The target is a HAD family hydrolase: MRSVSELVREFHEAFGLAARTRPAEVPPEVARHRQDLLEEEVSELGEAAAAGGLVEFAHELADVVYVAYGTALVHGIDLDAVLEEVHRANMSKLGPDGRPSLRSDGKVLKGDSYRAPDVAAVLRAQGWPEETQSQGGR

The starting nanobody, numbered sequentially along its chain, is: EVQLVESGGGLVQAGGSLRLSCAASGFTFISGAFGWYRQAPGKQRVVVASIRSSGSRDYPDSVKGRFTISRDNAKNTVYLQMNSLKPEDTAVYYCAKVRRFRGGPEHWGQGTQVTVSS

Structure prediction before any mutation:
């Protein structure tokens, strides 16, 4: 089965749309265009949800995902790799036995195993050029 | 149901101005993107202005500087201000609700005739 990144890259390449391979910032007009596309499709998803009808809702939901992956390609981001790191962080809320840590009253605790996602490391592994400390002090 | 109703067309002399209106209903207007299109006799329907929910606008070179698209979110209305009109601007003008990711216009108005006499 082909990944969402592979499907969307094929579409971008076939239609002459940007499909970069290394993470980078883009010109403001490009960023605005991608943001506008995403916001429009999210709004259409909301309309479909309010109207009912599972078929159109599923179609709009898929469009939102497709546009989000398109935006990732425009920035040269491998979004599947970023999502894997986000997933690892979310699952790190479980204890070593694969269960959530519970207080005696049943409340779910964020255990000592939790580690926040390190997205910068994921981007660097994809070839993201690091910024100098002189500009941002980060 | 999405509905778009154009008005404001008519006969005008070259060099004159007209303002077209497009009243929209049946969807959440503030989130919508819109375009004005025109179709001259025997020609294909072509875009002459577009506006996004963000307010971002775009025009082809043929009308840039003469045409202005705008939106009034309180009145659920899209406008096309046309200045310095030329006989080649004669066409039926259509308002459309646009889904750019899905290839462009999905809902059309009935159209309004604009005729520019020399």
């Amino acid at each position: 089965m082909r990944s969402v990144s592979e499907l969307v890259r094929e579409f971008h390449e076939a239609f002459g749309l940007a499909a970069r391979t290394r993470p980078a910032e883009v010109p403001p007009e490009v960023a605005r265009h991608r943001q506008d596309l995403l916001e429009e499709e999210v709004s259409e998803l909301g309309e479909a949800a309010a109207a009912g009808g599972l078929v159109e809702f599923a179609h709009e939901l898929a469009d939102v995902v497709y546009v989000a992956y398109g935006t990732a390609l425009v920035h040269g981001i491998d979004l599947d790799a970023v999502l894997e790191e986000v997933h690892r962080a979310n699952m790190s809320k479980l204890g070593p036995d694969g269960r959530p840590s519970l207080r005696s009253d049943g409340k779910v605790l964020k255990g000592d195993s939790y580690r926040a996602p390190d997205v910068a490391a994921v981007l660097r592994a994809q070839g993201w050029p690091e910024e100098t400390q002189s500009q941002g002090g980060r | 149901e999405v509905q778009l109703v154009e008005s404001g067309g008519g006969l005008v002399q070259a060099g004159g101005s007209l303002r077209l209106s497009c009243a929209a209903s049946g969807f959440t207007f503030i989130s919508g993107a819109f375009g004005w299109y025109r179709q001259a006799p025997g020609k294909q329907r072509v875009v002459v202005a577009s506006i996004r929910s963000s307010g971002s606008r775009d025009y082809p070179d043929s009308v840039k500087g003469r045409f202005t698209i705008s939106r009034d979110n309180a009145k659920n209305t899209v406008y096309l201000q046309m200045n310095s009109l030329k006989p080649e601007d004669t066409a039926v003008y259509y308002c459309a609700k646009v889904r750019r990711f899905r290839g462009g216009p999905e809902h059309w108005g009935q159209g309004t005739q604009v005729t520019v006499s020399s």

Every structure and outcome here is computed, and none has been confirmed by experiment.

## Variant 1: Lysine in CDR1

The starting nanobody has no reliable placement on the target, so its CDR1 residue G32 has no assignable contacts. What does G32K do?

Result: The calculation strongly favors it, making this the current lead. K32 forms salt bridges with target E44 and E47, lies against E44 and hydrogen bonds to S43. A long, positive side chain probably anchors the loop on this acidic helix.

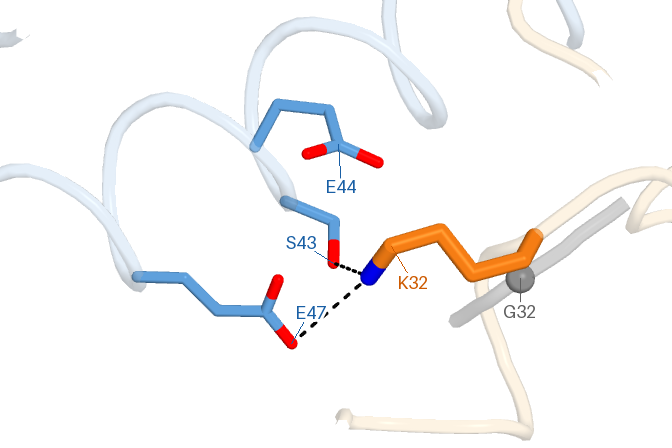
G32K is shown with the old residue in gray, the new one in orange and target S43, E44 and E47 in blue. Each close-up shows one of several predicted models, with close polar atoms joined by dashes; only those that persist from model to model count as bonds in the text.

## Variant 2: Two arginines

Binder R52 in CDR2 hydrogen bonds to target H33 and pairs with D36. In CDR3, R102 bridges target E56, E60 and D63 and hydrogen bonds to H59. How does R52D/R102N compare?

Result: It is strongly disfavored, with no dependable docking. Two positive charges disappear and a negative one arrives where target D36 was a partner, so either edit could be responsible.

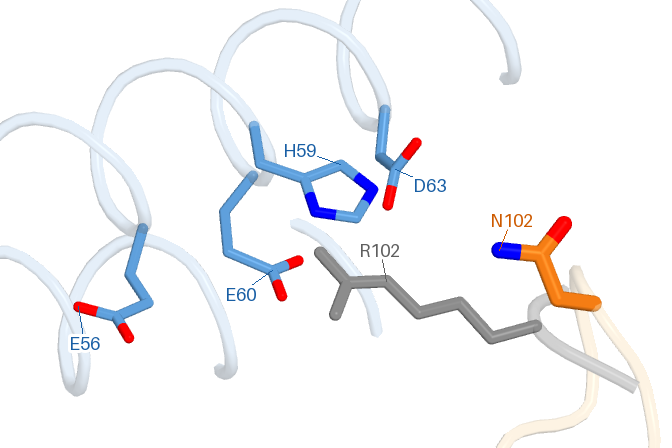
R102N is shown with target E56, H59, E60 and D63.

## Variant 3: Across CDR3

Binder K97 pairs with target E44, R100 with E40, and R102 with its three carboxylates. Binder F101 rests against target L37, E41, D63, Y66 and V67. What follows from K97F/R100K/F101Y/R102T?

Result: The calculation strongly disfavors the set and cannot place it reliably. Losing the charges at 97 and 102 is a plausible cause, though the two conservative edits cannot be judged separately.

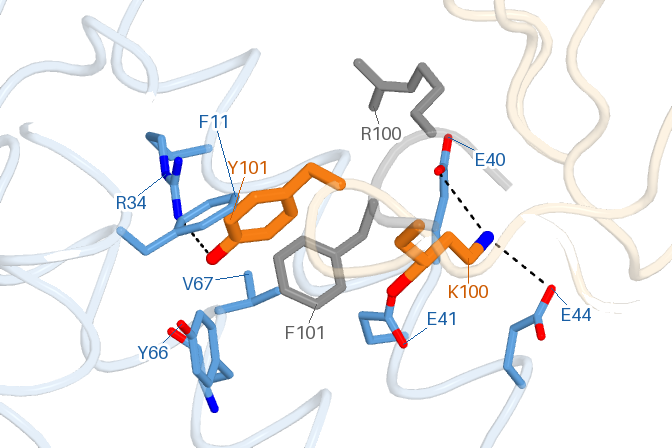
F101Y and R100K appear with target residues including E40, E41, Y66 and V67.

## Variant 4: Two rings

In CDR2, S54 hydrogen bonds to target D36, while CDR3's R99 forms salt bridges with target E41, E44, E60 and D63. How does S54H/R99Y fare?

Result: This pair is strongly disfavored, and its position on the target becomes uncertain. Tyrosine cannot offset a cluster of negative charges as arginine can, and histidine may also fit poorly.

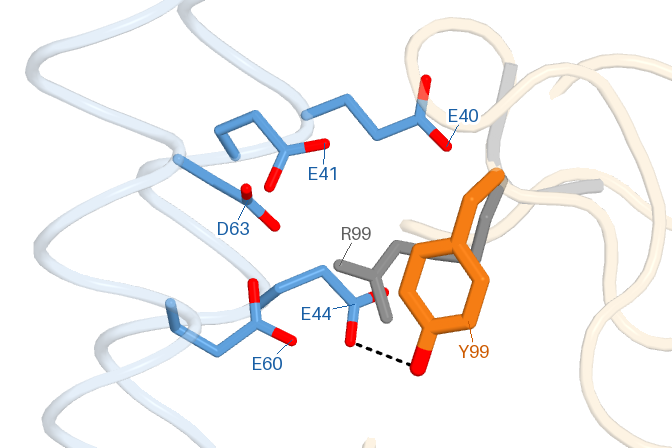
R99Y is drawn with target E40, E41, E44, E60 and D63.

## Variant 5: Smaller residues

CDR1's S31 only grazes target E39, E40 and S43, whereas binder R52 engages target H33 and D36. What happens with S31G/R52S?

Result: Favored by the calculation, it becomes the current lead. G31 stays peripheral, S52 hydrogen bonds to target D36, and binder S54 gains hydrogen bonds to target R32. Binder K32 loses its bridge to target E44, and F101 its contact with target L37. A smaller residue at 52 may let CDR2 settle closer, but neither edit is isolated.

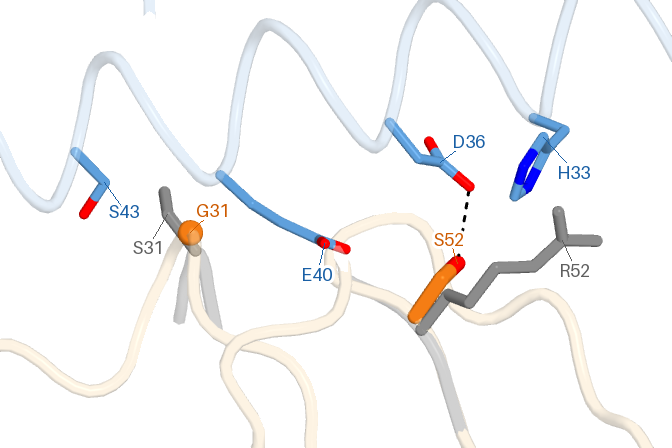
R52S and S31G appear with target H33, D36, E40 and S43.

## Variant 6: Around target E40

Binder A33 in CDR1 brushes target E40, while binder R100 pairs with that glutamate and leans on target L37. Where does A33N/R100F land?

Result: It is strongly disfavored. N33 adds little, and F100 reaches target E40 through a backbone hydrogen bond. Binder R99 and F101 gain bonds to E40, but binder S53 loses its hold there. That rearrangement may cost more than it returns.

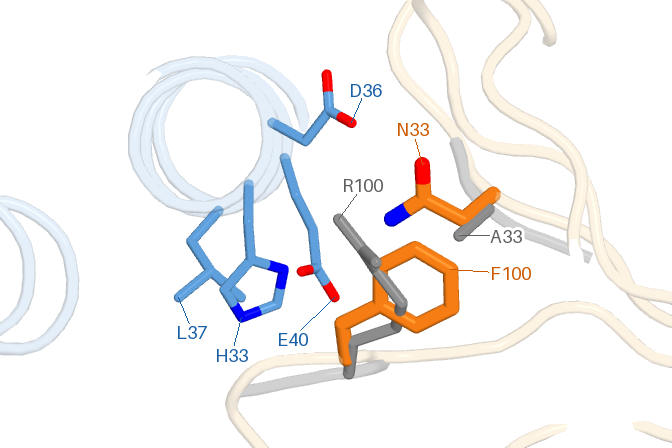
R100F and A33N are shown with target H33, D36, L37 and E40.

## Variant 7: Two methyl groups

Binder G31 skims the target helix, and S52 both hydrogen bonds to and nestles against target D36. What does G31A/S52T, adding a methyl group to each, do?

Result: The calculation disfavors it. A31 remains marginal, and T52 keeps the hydrogen bond without the packing. Salt bridges form elsewhere, but binder S54 loses its bonds to target R32, suggesting that CDR2 has little room to spare.

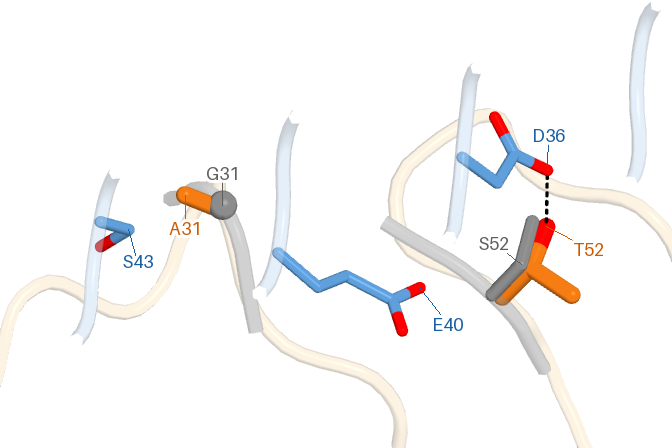
S52T and G31A appear with target D36, E40 and S43.

## Variant 8: Tyrosine at 102

Binder R102 lies against target H59, amid E56, E60 and D63. How does R102Y fare on its own?

Result: The single edit is strongly disfavored. Y102 offers just a hydrogen bond to target D63, and a new bridge from binder R99 to D63 does not compensate. This acidic patch most likely needs arginine's charge and spread of hydrogen bond donors.

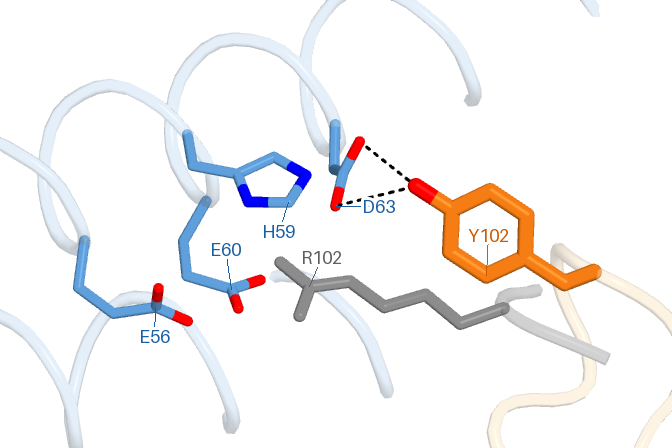
R102Y is drawn with target E56, H59, E60 and D63.

## Variant 9: CDR1 and position 52

In CDR1, T28 hydrogen bonds to target E47, while I30 and G31 make glancing contacts. Binder S52 holds target D36. What comes of T28D/I30P/G31E/S52Y?

Result: The calculation strongly disfavors it. D28 keeps only a backbone bond to target E47, P30 has no stable contact, and E31 sits near the like-charged target E39. Y52 scarcely meets target D36, and binder S54 lets go of target R32. Repulsion and crowding may both contribute.

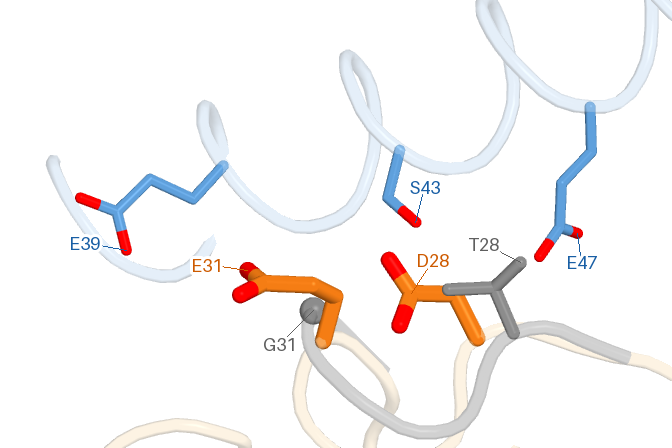
G31E and T28D appear with target E39, S43 and E47.

## Variant 10: Moving a charge

Binder I30 lightly touches target S43, and R57 in CDR2 has no consistent partner. What does I30K/R57T change?

Result: It is neither favored nor disfavored, so the current lead stays. K30 only brushes target S43, and T57 remains unengaged. Positive charge seems to matter chiefly where it reaches a partner.

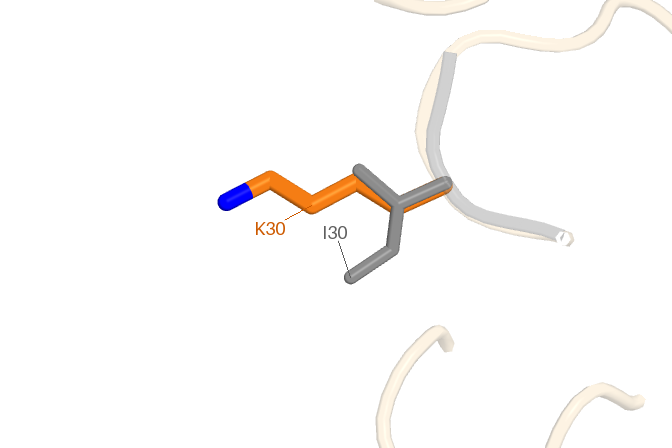
I30K is shown with no target residue near enough to draw.

## Variant 11: Longer side chains

Binder A33 sits at the fringe of target E40, and binder S52 bonds to target D36. How does A33K/S52Q do?

Result: The pair is strongly disfavored, and no trustworthy complex emerges. Lysine near a glutamate looks complementary, but either longer side chain may simply lack room.

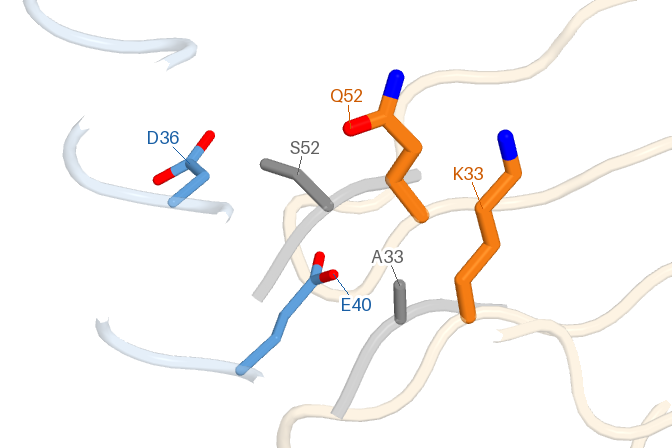
S52Q and A33K appear with target D36 and E40.

## Variant 12: The end of CDR3

Neither P105 nor E106 of the binder makes lasting contact with the target. What is the effect of P105V/E106S?

Result: The calculation favors it, and it becomes the current lead. Neither new residue engages the target, although binder K32 now presses against target S43. The contacts do not really explain the gain; less negative charge or altered loop flexibility might.

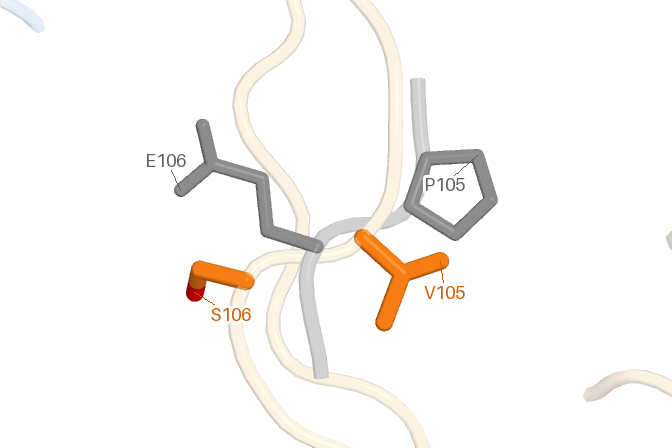
E106S and P105V are shown with no target residue in drawing range.

## Variant 13: Two CDR2 serines

Binder S53 hydrogen bonds to target E40, and S54 to target R32 and D36. Where does S53N/S54K lead?

Result: It is strongly disfavored, with no settled placement. The small hydroxyl groups may suit this tight network, and lysine at 54 could be repelled by target R32.

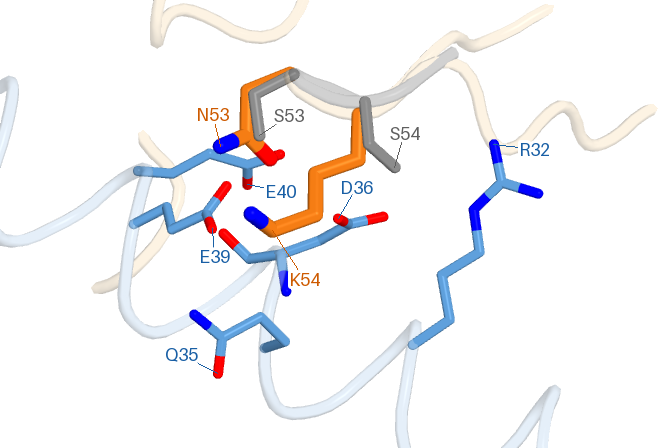
S53N and S54K are laid onto the earlier design's pose, with target R32, Q35, D36, E39 and E40.

## Variant 14: CDR2 and CDR3 together

Binder S54 bonds to target R32 and D36, and neighboring G55 grazes R32. Binder R100 and R102 both form salt bridges. What about S54D/G55Y/R100L/R102L?

Result: The calculation strongly disfavors it and finds no convincing arrangement. Leucines cannot replace those salt bridges, and aspartate may repel target D36, but the four effects are inseparable.

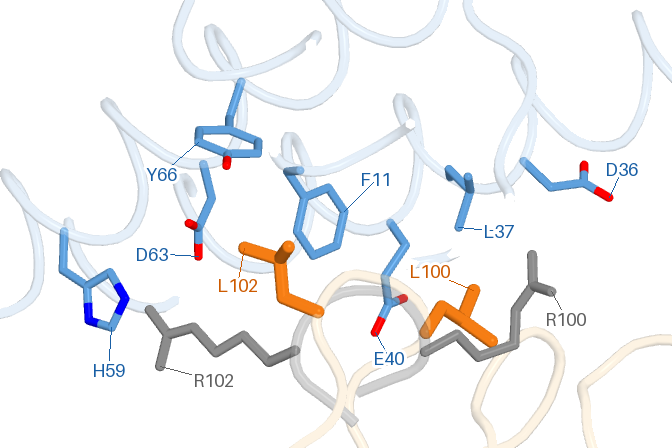
R102L and R100L appear with target residues including L37, E40, H59 and D63.

## Variant 15: Histidine and glycine

Binder K32 lies along target S43, E44 and E47, pairing with E47. Binder R100 contacts target L37 and E40. How does K32H/R100G compare?

Result: It is disfavored. H32 hydrogen bonds to target E47, and G100 makes a backbone bond to target E44. Binder K97 switches from E44 to E47, while R99 loses its bridges to target E41 and E44. Hydrogen bonds apparently replace the lost charge pairs only in part.

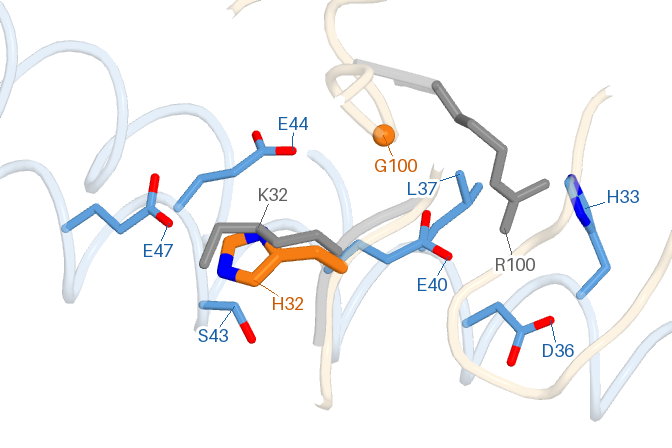
K32H and R100G are shown with target residues including L37, E40, S43, E44 and E47.

## Variant 16: All three loops

Binder S53 bonds to target E40. Binder I30 brushes target S43, CDR2's S56 skims target R32 and D36, and CDR3's G104 has no regular partner. What does I30S/S53R/S56T/G104I bring?

Result: Favored by the calculation, it becomes the current lead. R53 keeps the backbone bond to target E40, stretches across D36, E39 and E40, and forms a salt bridge with E39. T56 hydrogen bonds to target R32, while S30 and I104 have no steady contacts. The CDR2 additions offer a plausible explanation, though no edit is tested alone.

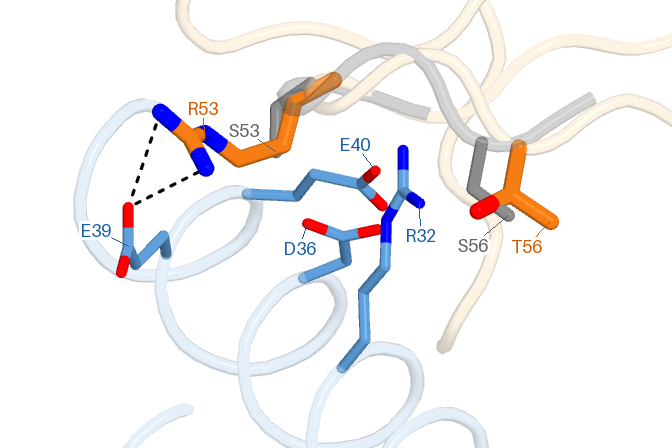
S53R and S56T appear with target R32, D36, E39 and E40.

## Variant 17: Positions 53 and 100

Binder R53 pairs with target E39, and R100 with target E40. What happens with R53S/R100G?

Result: The calculation disfavors it. S53 recovers its side-chain hydrogen bond to target E40, and G100 hardly reaches target L37 or E40. Losing both salt bridges is the likely cost, in unknown proportions.

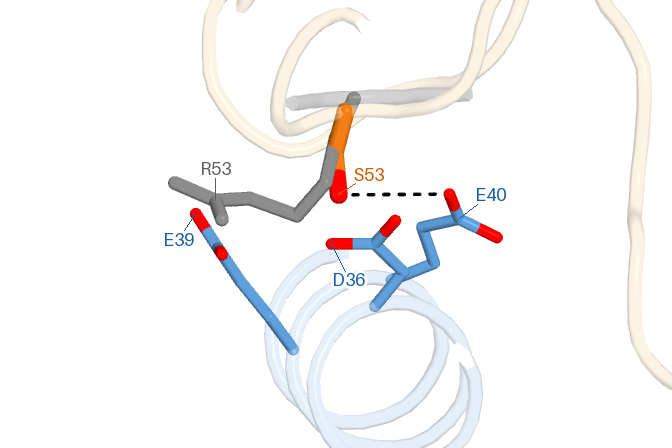
R53S is drawn with target D36, E39 and E40.

## What this target wants

The best design overall is variant 16, strongly favored over the start and with a confidently predicted interface. It carries I30S/S31G/G32K/R52S/S53R/S56T/G104I/P105V/E106S.

Its sequence is: EVQLVESGGGLVQAGGSLRLSCAASGFTFSGKAFGWYRQAPGKQRVVVASISRSGTRDYPDSVKGRFTISRDNAKNTVYLQMNSLKPEDTAVYYCAKVRRFRGIVSHWGQGTQVTVSS

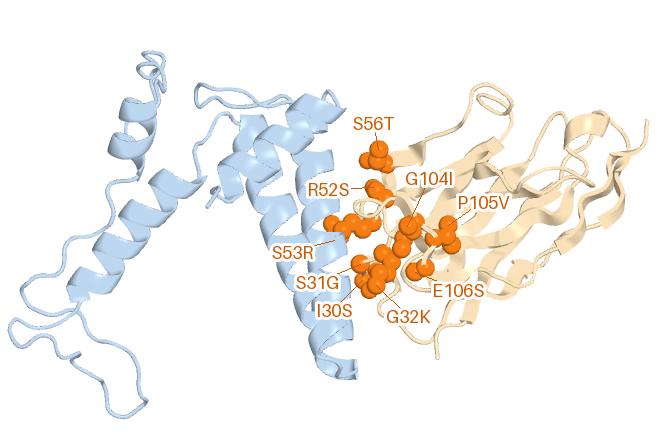
The final complex shows the target in pale blue, the binder in pale orange and side chains that differ from the start as orange spheres.

The predictions favor long, positive side chains positioned against the target's acidic helices. Single edits support this best at binder K32, which pairs with target E47, and R102, which meets target E56, E60 and D63. Binder R53, K97, R99 and R100 extend the network across target E39, E40, E41, E44 and E60, while binder F101 sets an aromatic ring against target Y66 and V67. The evidence for these comes from contacts and combined edits.

Near target R32 and D36, the predictions favor small hydroxyl side chains, as in binder S52, S54 and T56. Binder T28 plays a similar part at target E47.

The calculation generally disfavors variants that remove paired positive charges, bring acids toward the target's carboxylates, or put more bulk at binder positions 33, 52 and 54. Added positive charge appears to help only where it has both a partner and room.